# Changing a minibinder against a STAS domain-containing protein

The target is a STAS domain-containing protein from the Bacteroidota/Chlorobiota group, possibly shown as a single domain.

Target sequence: MMVSHQNAKAASIQLGTNVLGGADAVEFSTLVRELGDKGVTTLVIDMSNVQIMNSSGLGMLVASLSTMRKFGGTVKFAAVPEKVQTLLTMTHLNSVFQMYPTTQEALDSQ

Starting minibinder: SEEESEEEARERAEKLLEELRERFPPDSPVLNIIKILRAKDFDEEDEIPEFLATALLAYAIAAPDDDELVDKAREFRRKIRALQ

Computed backbone of the complex, before any changes:
Amino acid sequence: MMVSHQNAKAASIQLGTNVLGGADAVEFSTLVRELGDKGVTTLVIDMSNVQIMNSSGLGMLVASLSTMRKFGGTVKFAAVPEKVQTLLTMTHLNSVFQMYPTTQEALDSQ
Amino acid sequence: SEEESEEEARERAEKLLEELRERFPPDSPVLNIIKILRAKDFDEEDEIPEFLATALLAYAIAAPDDDELVDKAREFRRKIRALQ
């Protein structure tokens, strides 16, 4: 996972190819908490490298929303692959997570 | 065997779903999620019930501050995972 800051309040995390939970969920949760502690209120999850995601992987992304809301922030998705986008649309999660074609567009959205 | 334990877990999950349904607006996408979950047999080996339970939790988190709603959605998701 790679973290990039746009400014003091906006950052992105780029996911790996397999989003399956497990040890990655602990690392991801730690990163999200650290970003919130530093004042980040807009977190963008960059999915450009994602090939496989299961329900545990989705669960860790949903947990990041809970963490960010405790810091008064939000979570946005960027570069969501078609298979994942279909899943998010079928479950109506596109109403919860704003989705953008690119990480920069998500970061610029406020 | 402890088949009443599994049946009791199903009954608990169904009760949690009704409690969750009552807390969301009647036009919420959550109601469609809950309708699908009630039609599913939780003993089937697929990820659909857990994906839907996870979506339900996301909606609970996104709702106006209601920690009880979030706690119930988390409990429901844990119950679904245990039944899988």

Nothing here was tested in a laboratory: all structures and effects on binding are computed predictions.

## Trial 1: Glu50Asp/Ala62Lys

In the binder's third helix, Glu50 hydrogen-bonds to target Ser55, while Ala62 grazes target Arg69 and Val96. What happens when they become aspartate and lysine?

The pair is predicted to be neutral, so the starting design remains the running best. Asp50 keeps the hydrogen bond, and Lys62 lies against target Leu65 and Val96. Either both changes matter little or their effects cancel.

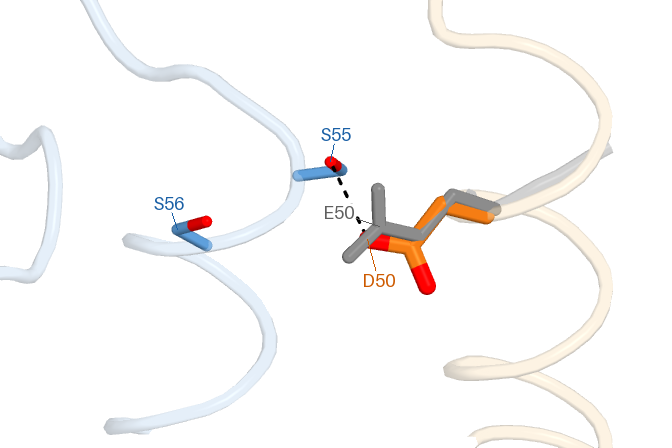
Glu50Asp beside target Ser55 and Ser56, with the old side chain gray, the new one orange and target residues blue. The close-ups each come from a single predicted structure, whose polar contacts are dashed; a bond that most other predictions lack is treated as absent in the text.

## Trial 2: Arg74Ala

Arg74, in the binder's fourth helix, only brushes target Ser66. How does alanine compare?

Predicted binding is essentially unchanged, and the running best keeps arginine. Ala74 makes no lasting contact with the target, suggesting that the original touch contributes little.

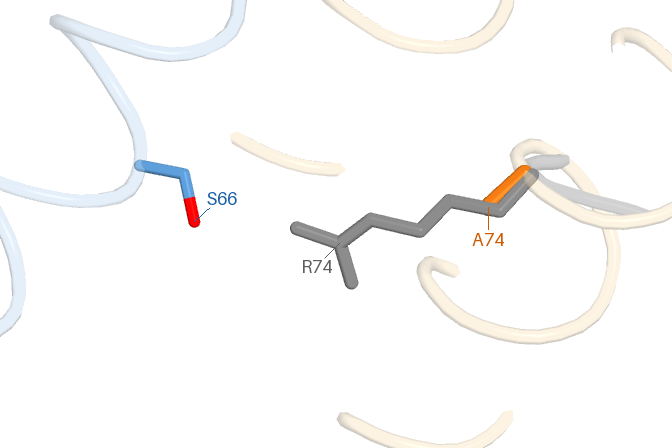
Arg74Ala with target Ser66.

## Trial 3: Ala62Asp

Binder Ala62 lightly touches target Arg69 and Val96. What does a negative charge do here?

It is predicted to impair binding and is dropped. Asp62 forms a salt bridge with Arg69, but the binder's Ile61 loses its backbone hydrogen bond to that arginine. Elsewhere, binder Ile48 meets target Met90, and binder Arg77 and Arg81 hydrogen-bond to the target's Ser55 backbone and Ser56, respectively. These gains may not repay the lost bond and the cost of stripping water from a carboxylate.

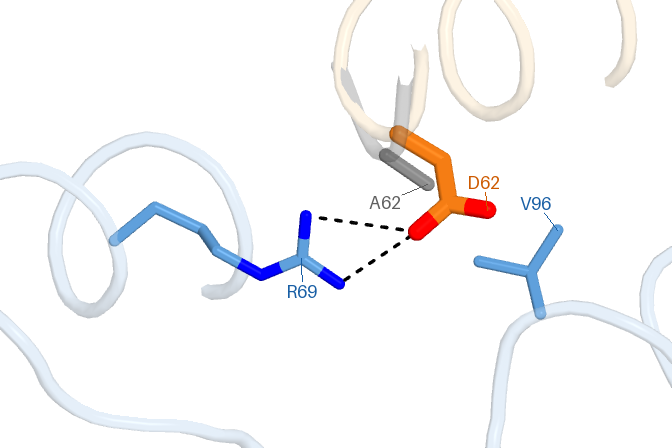
Ala62Asp with target Arg69 and Val96.

## Trial 4: Ala58Leu

Ala58, in the binder's third helix, rests against target Val62. How does the larger leucine fare?

The calculation strongly disfavors it, and alanine stays. No reliable bound arrangement emerges, so there are no new contacts to interpret. Possibly the surfaces approach too closely here to admit more than a methyl group.

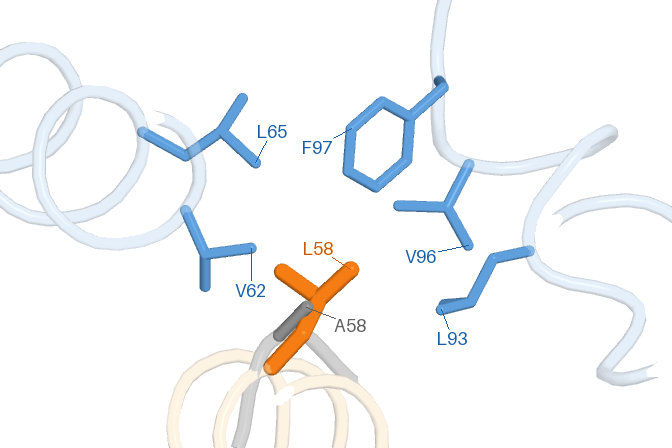
Ala58Leu with target Val62, Leu65, Leu93, Val96 and Phe97.

## Trial 5: Glu50Asp

Binder Glu50 lies against target Ser55 and hydrogen-bonds to it. What follows from shortening it to aspartate, with no accompanying change?

This is predicted to improve binding and gives a new running best. Asp50 preserves the Ser55 contacts, while binder Arg81 gains a hydrogen bond to target Ser56. The shorter acid may give up less flexibility on meeting the serine. By comparison, Lys62 appears to have canceled this benefit in the first trial.

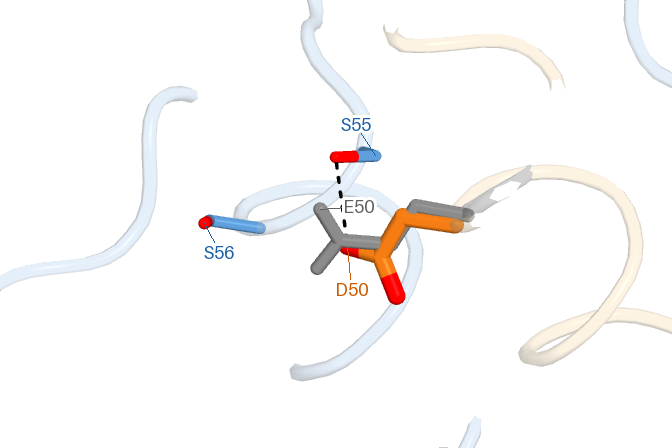
Glu50Asp with target Ser55 and Ser56.

## Trial 6: Ile33Arg

Ile33, in the binder's second helix, packs against His92 in a target loop. What is the effect of arginine?

The change is predicted to be deleterious and is not kept. Arg33 leaves His92 and merely skims target Met90, although binder Tyr59 gains a hydrogen bond to target Ser95. A compact nonpolar side chain probably supports the histidine ring better than a long, charged one.

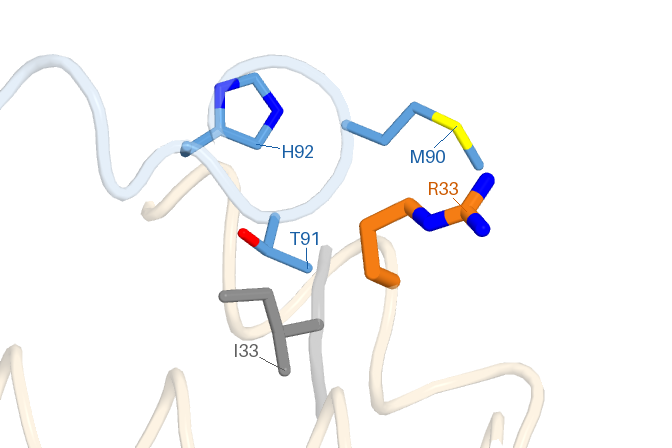
Ile33Arg with target Met90, Thr91 and His92.

## Trial 7: Pro29Ile

Pro29, earlier in the same binder helix, also contacts target His92. How does isoleucine compare?

The calculation disfavors it, so proline remains. Ile29 still meets His92. Binder Glu47 adds packing against target Ser55 and binder Tyr59 bonds to target Ser95, but binder Arg81 loses its bond to target Ser56. These distant shifts suggest that proline's rigid ring helps set how the binder sits.

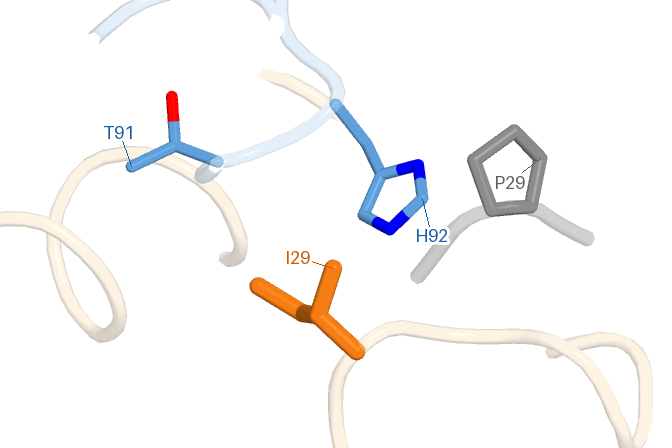
Pro29Ile with target Thr91 and His92, the old binder laid onto the new pose.

## Trial 8: Asn32Asp

Asn32, in the binder's second helix, has no persistent target contact. What happens when its amide becomes an acid?

Binding is predicted to improve, and Asp32 joins Asp50 in the running best. The new side chain makes only glancing contact with target His92. A carboxylate can accept a hydrogen bond from histidine, or attract it when protonated, though so faint a contact leaves that explanation tentative.

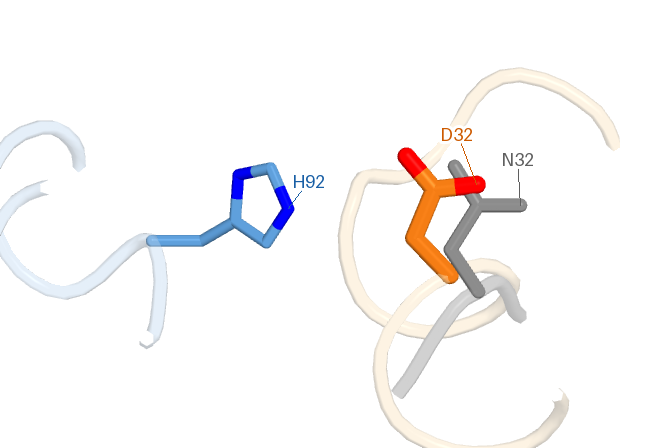
Asn32Asp with target His92.

## Trial 9: Leu31Gln/Leu52Tyr

Leu31, in the binder's second helix, makes no regular target contact, and Leu52, in the third, just reaches target Thr91. How do glutamine and tyrosine fare in their places?

Together they are predicted to be beneficial, and both enter the running best. Gln31 stays clear of the target. Tyr52 packs against target Met90 and Thr91 and hydrogen-bonds to the Met90 backbone. A broad ring tipped with a hydroxyl plausibly suits this helix end, but the trial cannot separate the two contributions.

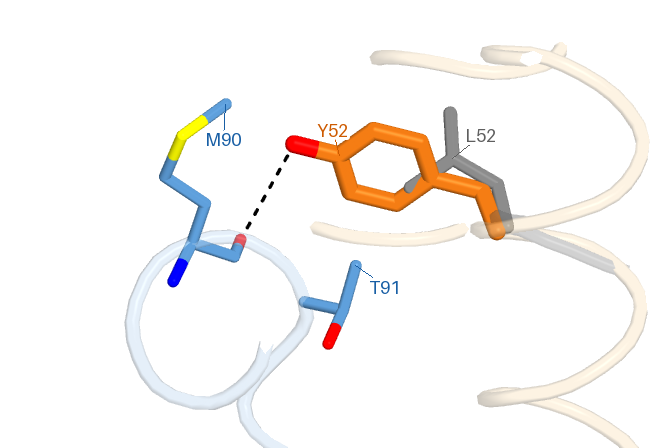
Leu52Tyr with target Met90 and Thr91.

## Trial 10: Tyr52Ile/Ala63Leu

Binder Tyr52 covers target Met90 and Thr91 and bonds to the Met90 backbone, while Ala63, in a binder loop, bonds through its backbone to target Arg69. What do isoleucine and leucine do here?

The pair is predicted to impair binding severely and is discarded. Ile52 loses steady contact with the target, and Leu63 only grazes Arg69. Binder Ile33 shifts from target His92 to Thr91, and binder Tyr59 gains a bond to target Ser95. Both changed sites lose a hydrogen bond, so either could be responsible.

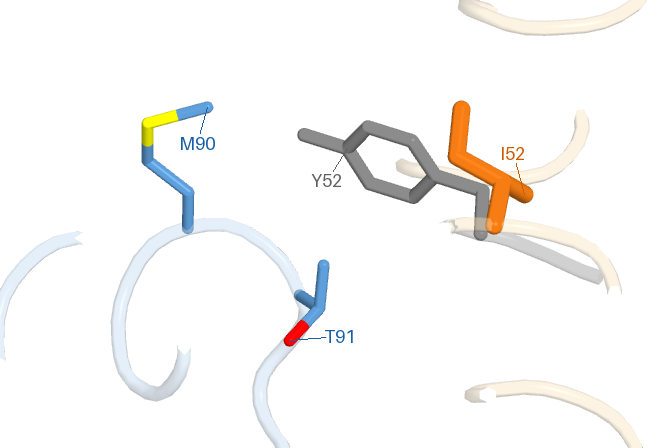
Tyr52Ile with target Met90 and Thr91.

## Trial 11: Ala55Ile

Ala55, in the binder's third helix, sits against target Thr91 and Leu93. What comes of adding nonpolar bulk?

The change is predicted to be highly deleterious, and alanine is retained. Ile55 additionally reaches target Leu87. Binder Ala58 and Tyr59 now meet target Leu93, and Tyr59 bonds to the target's Thr91 backbone. However, binder Tyr52 loses its hold on target Met90, and binder Ile33 leaves target His92. The branched side chain seems to force a poorer fit on its neighbors.

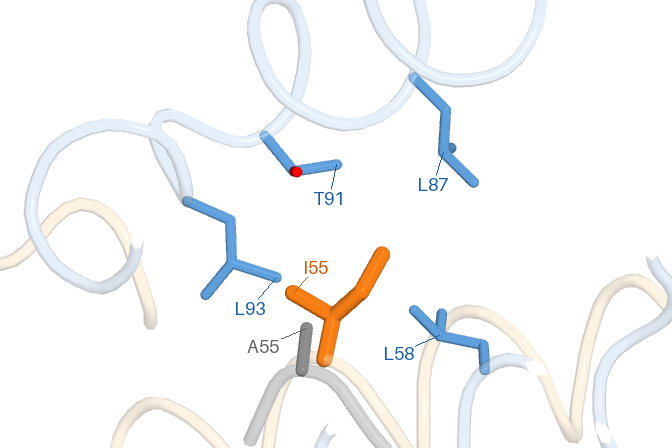
Ala55Ile with target Leu58, Leu87, Thr91 and Leu93.

## Trial 12: Ala63Val

The backbone of binder Ala63 hydrogen-bonds to target Arg69. How does valine behave in this loop?

It is predicted to be neutral, leaving the running best as it is. Val63 has only marginal contact with Arg69, so the backbone bond appears dispensable. This hints that losing Tyr52 was the larger problem in Tyr52Ile/Ala63Leu, although leucine was never tried alone.

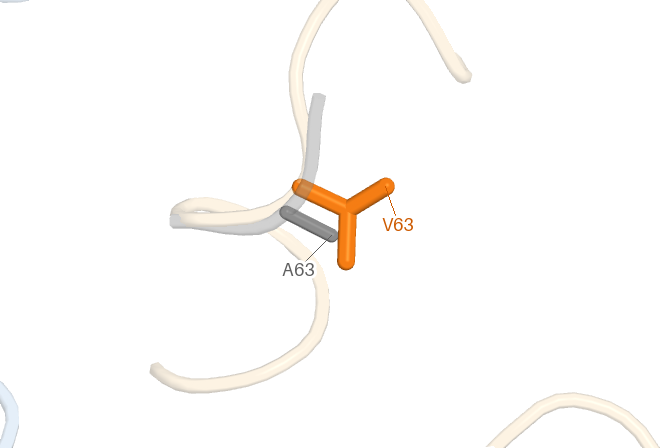
Ala63Val, with no target residue close enough to be drawn.

## Trial 13: Ala63Glu

What if binder Ala63, with its backbone bond to target Arg69, becomes glutamate instead?

The calculation shows no clear preference, and alanine stays. Glu63 brushes Arg69 without forming a salt bridge, while the backbone of binder Ala62 picks up a bond to it. The arginine seems able to switch backbone partners at little cost.

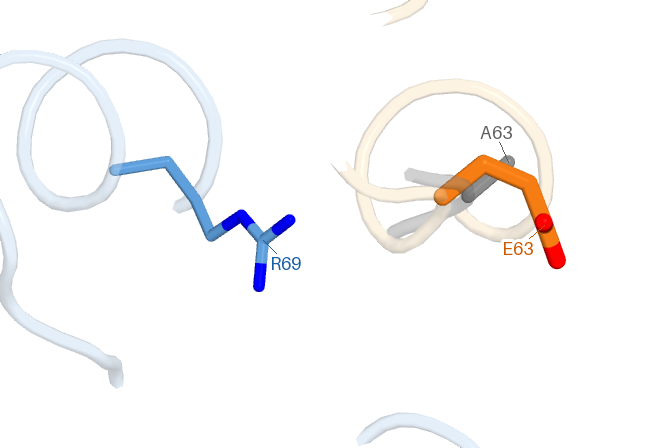
Ala63Glu with target Arg69.

## Trial 14: Phe51Val/Thr54Lys

In the binder's third helix, Phe51 contacts target Asn54, Ser55, Leu58 and Leu87, and Thr54 contacts target Leu58 and Val62. What results from valine and lysine at these positions?

The pair is heavily disfavored by the calculation and is rejected. The model cannot place the binder with confidence. Removing the ring could leave a cavity, and lysine could bury a charge against nonpolar residues, but neither change is isolated.

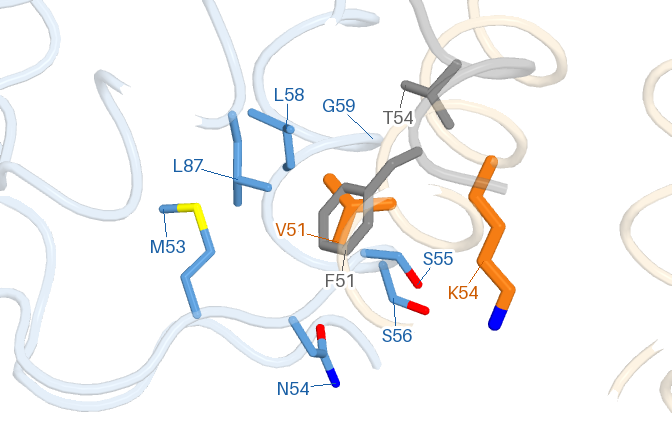
Phe51Val/Thr54Lys with target residues including Asn54, Ser55, Leu58 and Leu87.

## Trial 15: Thr54Ser

Binder Thr54 leans on target Leu58 and Val62. What does removing its methyl group do?

The predicted effect is negligible, and the running best retains threonine. Ser54 keeps the Leu58 contact but no longer reaches Val62. That loss may be cheap because binder Leu57 and Ala58 also cover the valine.

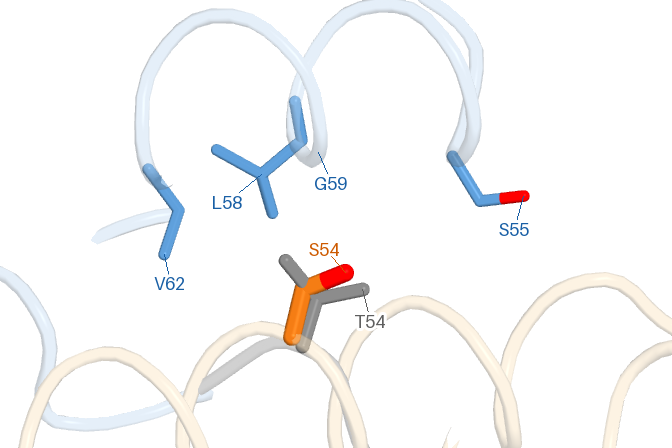
Thr54Ser with target Ser55, Leu58, Gly59 and Val62.

## Trial 16: Tyr59His

Tyr59, in the binder's third helix, packs against target His92 and Val96 and hydrogen-bonds to the His92 backbone. How does histidine compare?

The swap is predicted to be neutral and is not carried forward. His59 reproduces both the packing and the bond. A flat ring with a hydrogen-bond donor may be what this position needs.

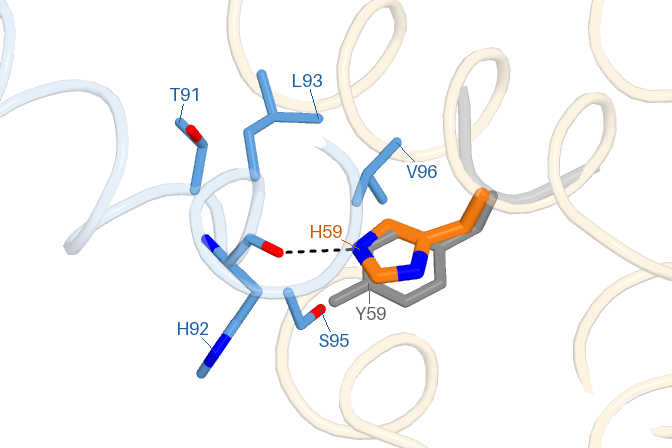
Tyr59His with target Thr91, His92, Leu93, Ser95 and Val96.

## Trial 17: Ile61Tyr

Ile61, late in the binder's third helix, contacts target Leu65 and Ser66 and bonds through its backbone to target Arg69. What does tyrosine do here?

Predicted binding stays about level, so isoleucine remains. Tyr61 preserves those interactions and reaches target Val62, but binder Leu57 loses contact with that valine. One contact apparently replaces another.

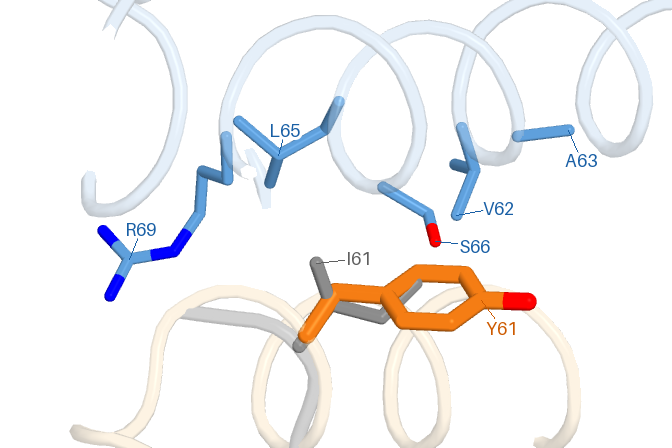
Ile61Tyr with target residues including Val62, Leu65, Ser66 and Arg69.

## The final design and what the target wants

The best design overall carries Leu31Gln/Asn32Asp/Glu50Asp/Leu52Tyr. It is predicted to bind far better than the start, and its interface is modelled with confidence.

Final sequence: SEEESEEEARERAEKLLEELRERFPPDSPVQDIIKILRAKDFDEEDEIPDFYATALLAYAIAAPDDDELVDKAREFRRKIRALQ

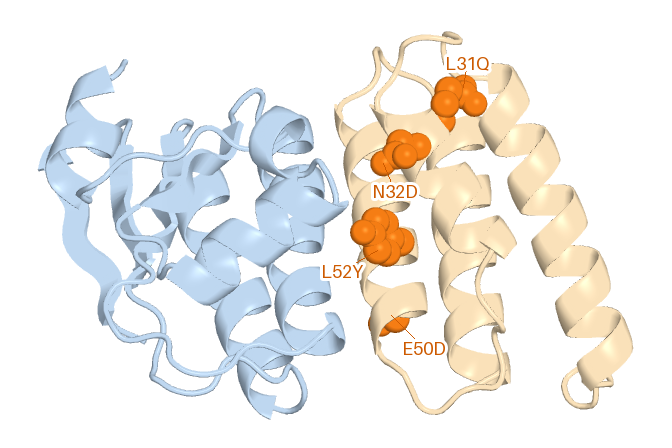
The final complex, with the target pale blue, the binder pale orange and side chains that differ from the start as orange spheres.

The predictions favor a closely fitted third helix against the target's nonpolar patch of Leu58, Val62, Leu65, Leu87, Leu93 and Val96. Binder Phe51, Leu57 and Ile61 supply the larger nonpolar side chains, while positions 55 and 58 do best as alanine. Small threonine or serine suits binder position 54, and tyrosine can stand in at 61.

Around that core, the calculation favors well-placed polar groups. Binder Glu47 and the short Asp50 bond to target Ser55, and binder Arg81 bonds to target Ser56. Binder Tyr52, introduced together with Gln31, reaches the target's Met90 backbone. Target His92 is best served by binder Pro29, nonpolar Ile33, a tyrosine or histidine ring at 59, and Asp32, which hydrogen-bonds to it in the final model.

The predictions argue against added bulk at binder positions 55 and 58, replacing Pro29 with isoleucine, arginine at 33, and the pairs Phe51Val/Thr54Lys and Tyr52Ile/Ala63Leu. Acids near target Arg69 bring no predicted reward, being deleterious at binder position 62 and neutral at 63. New contacts appear worthwhile mainly when the existing fit survives them.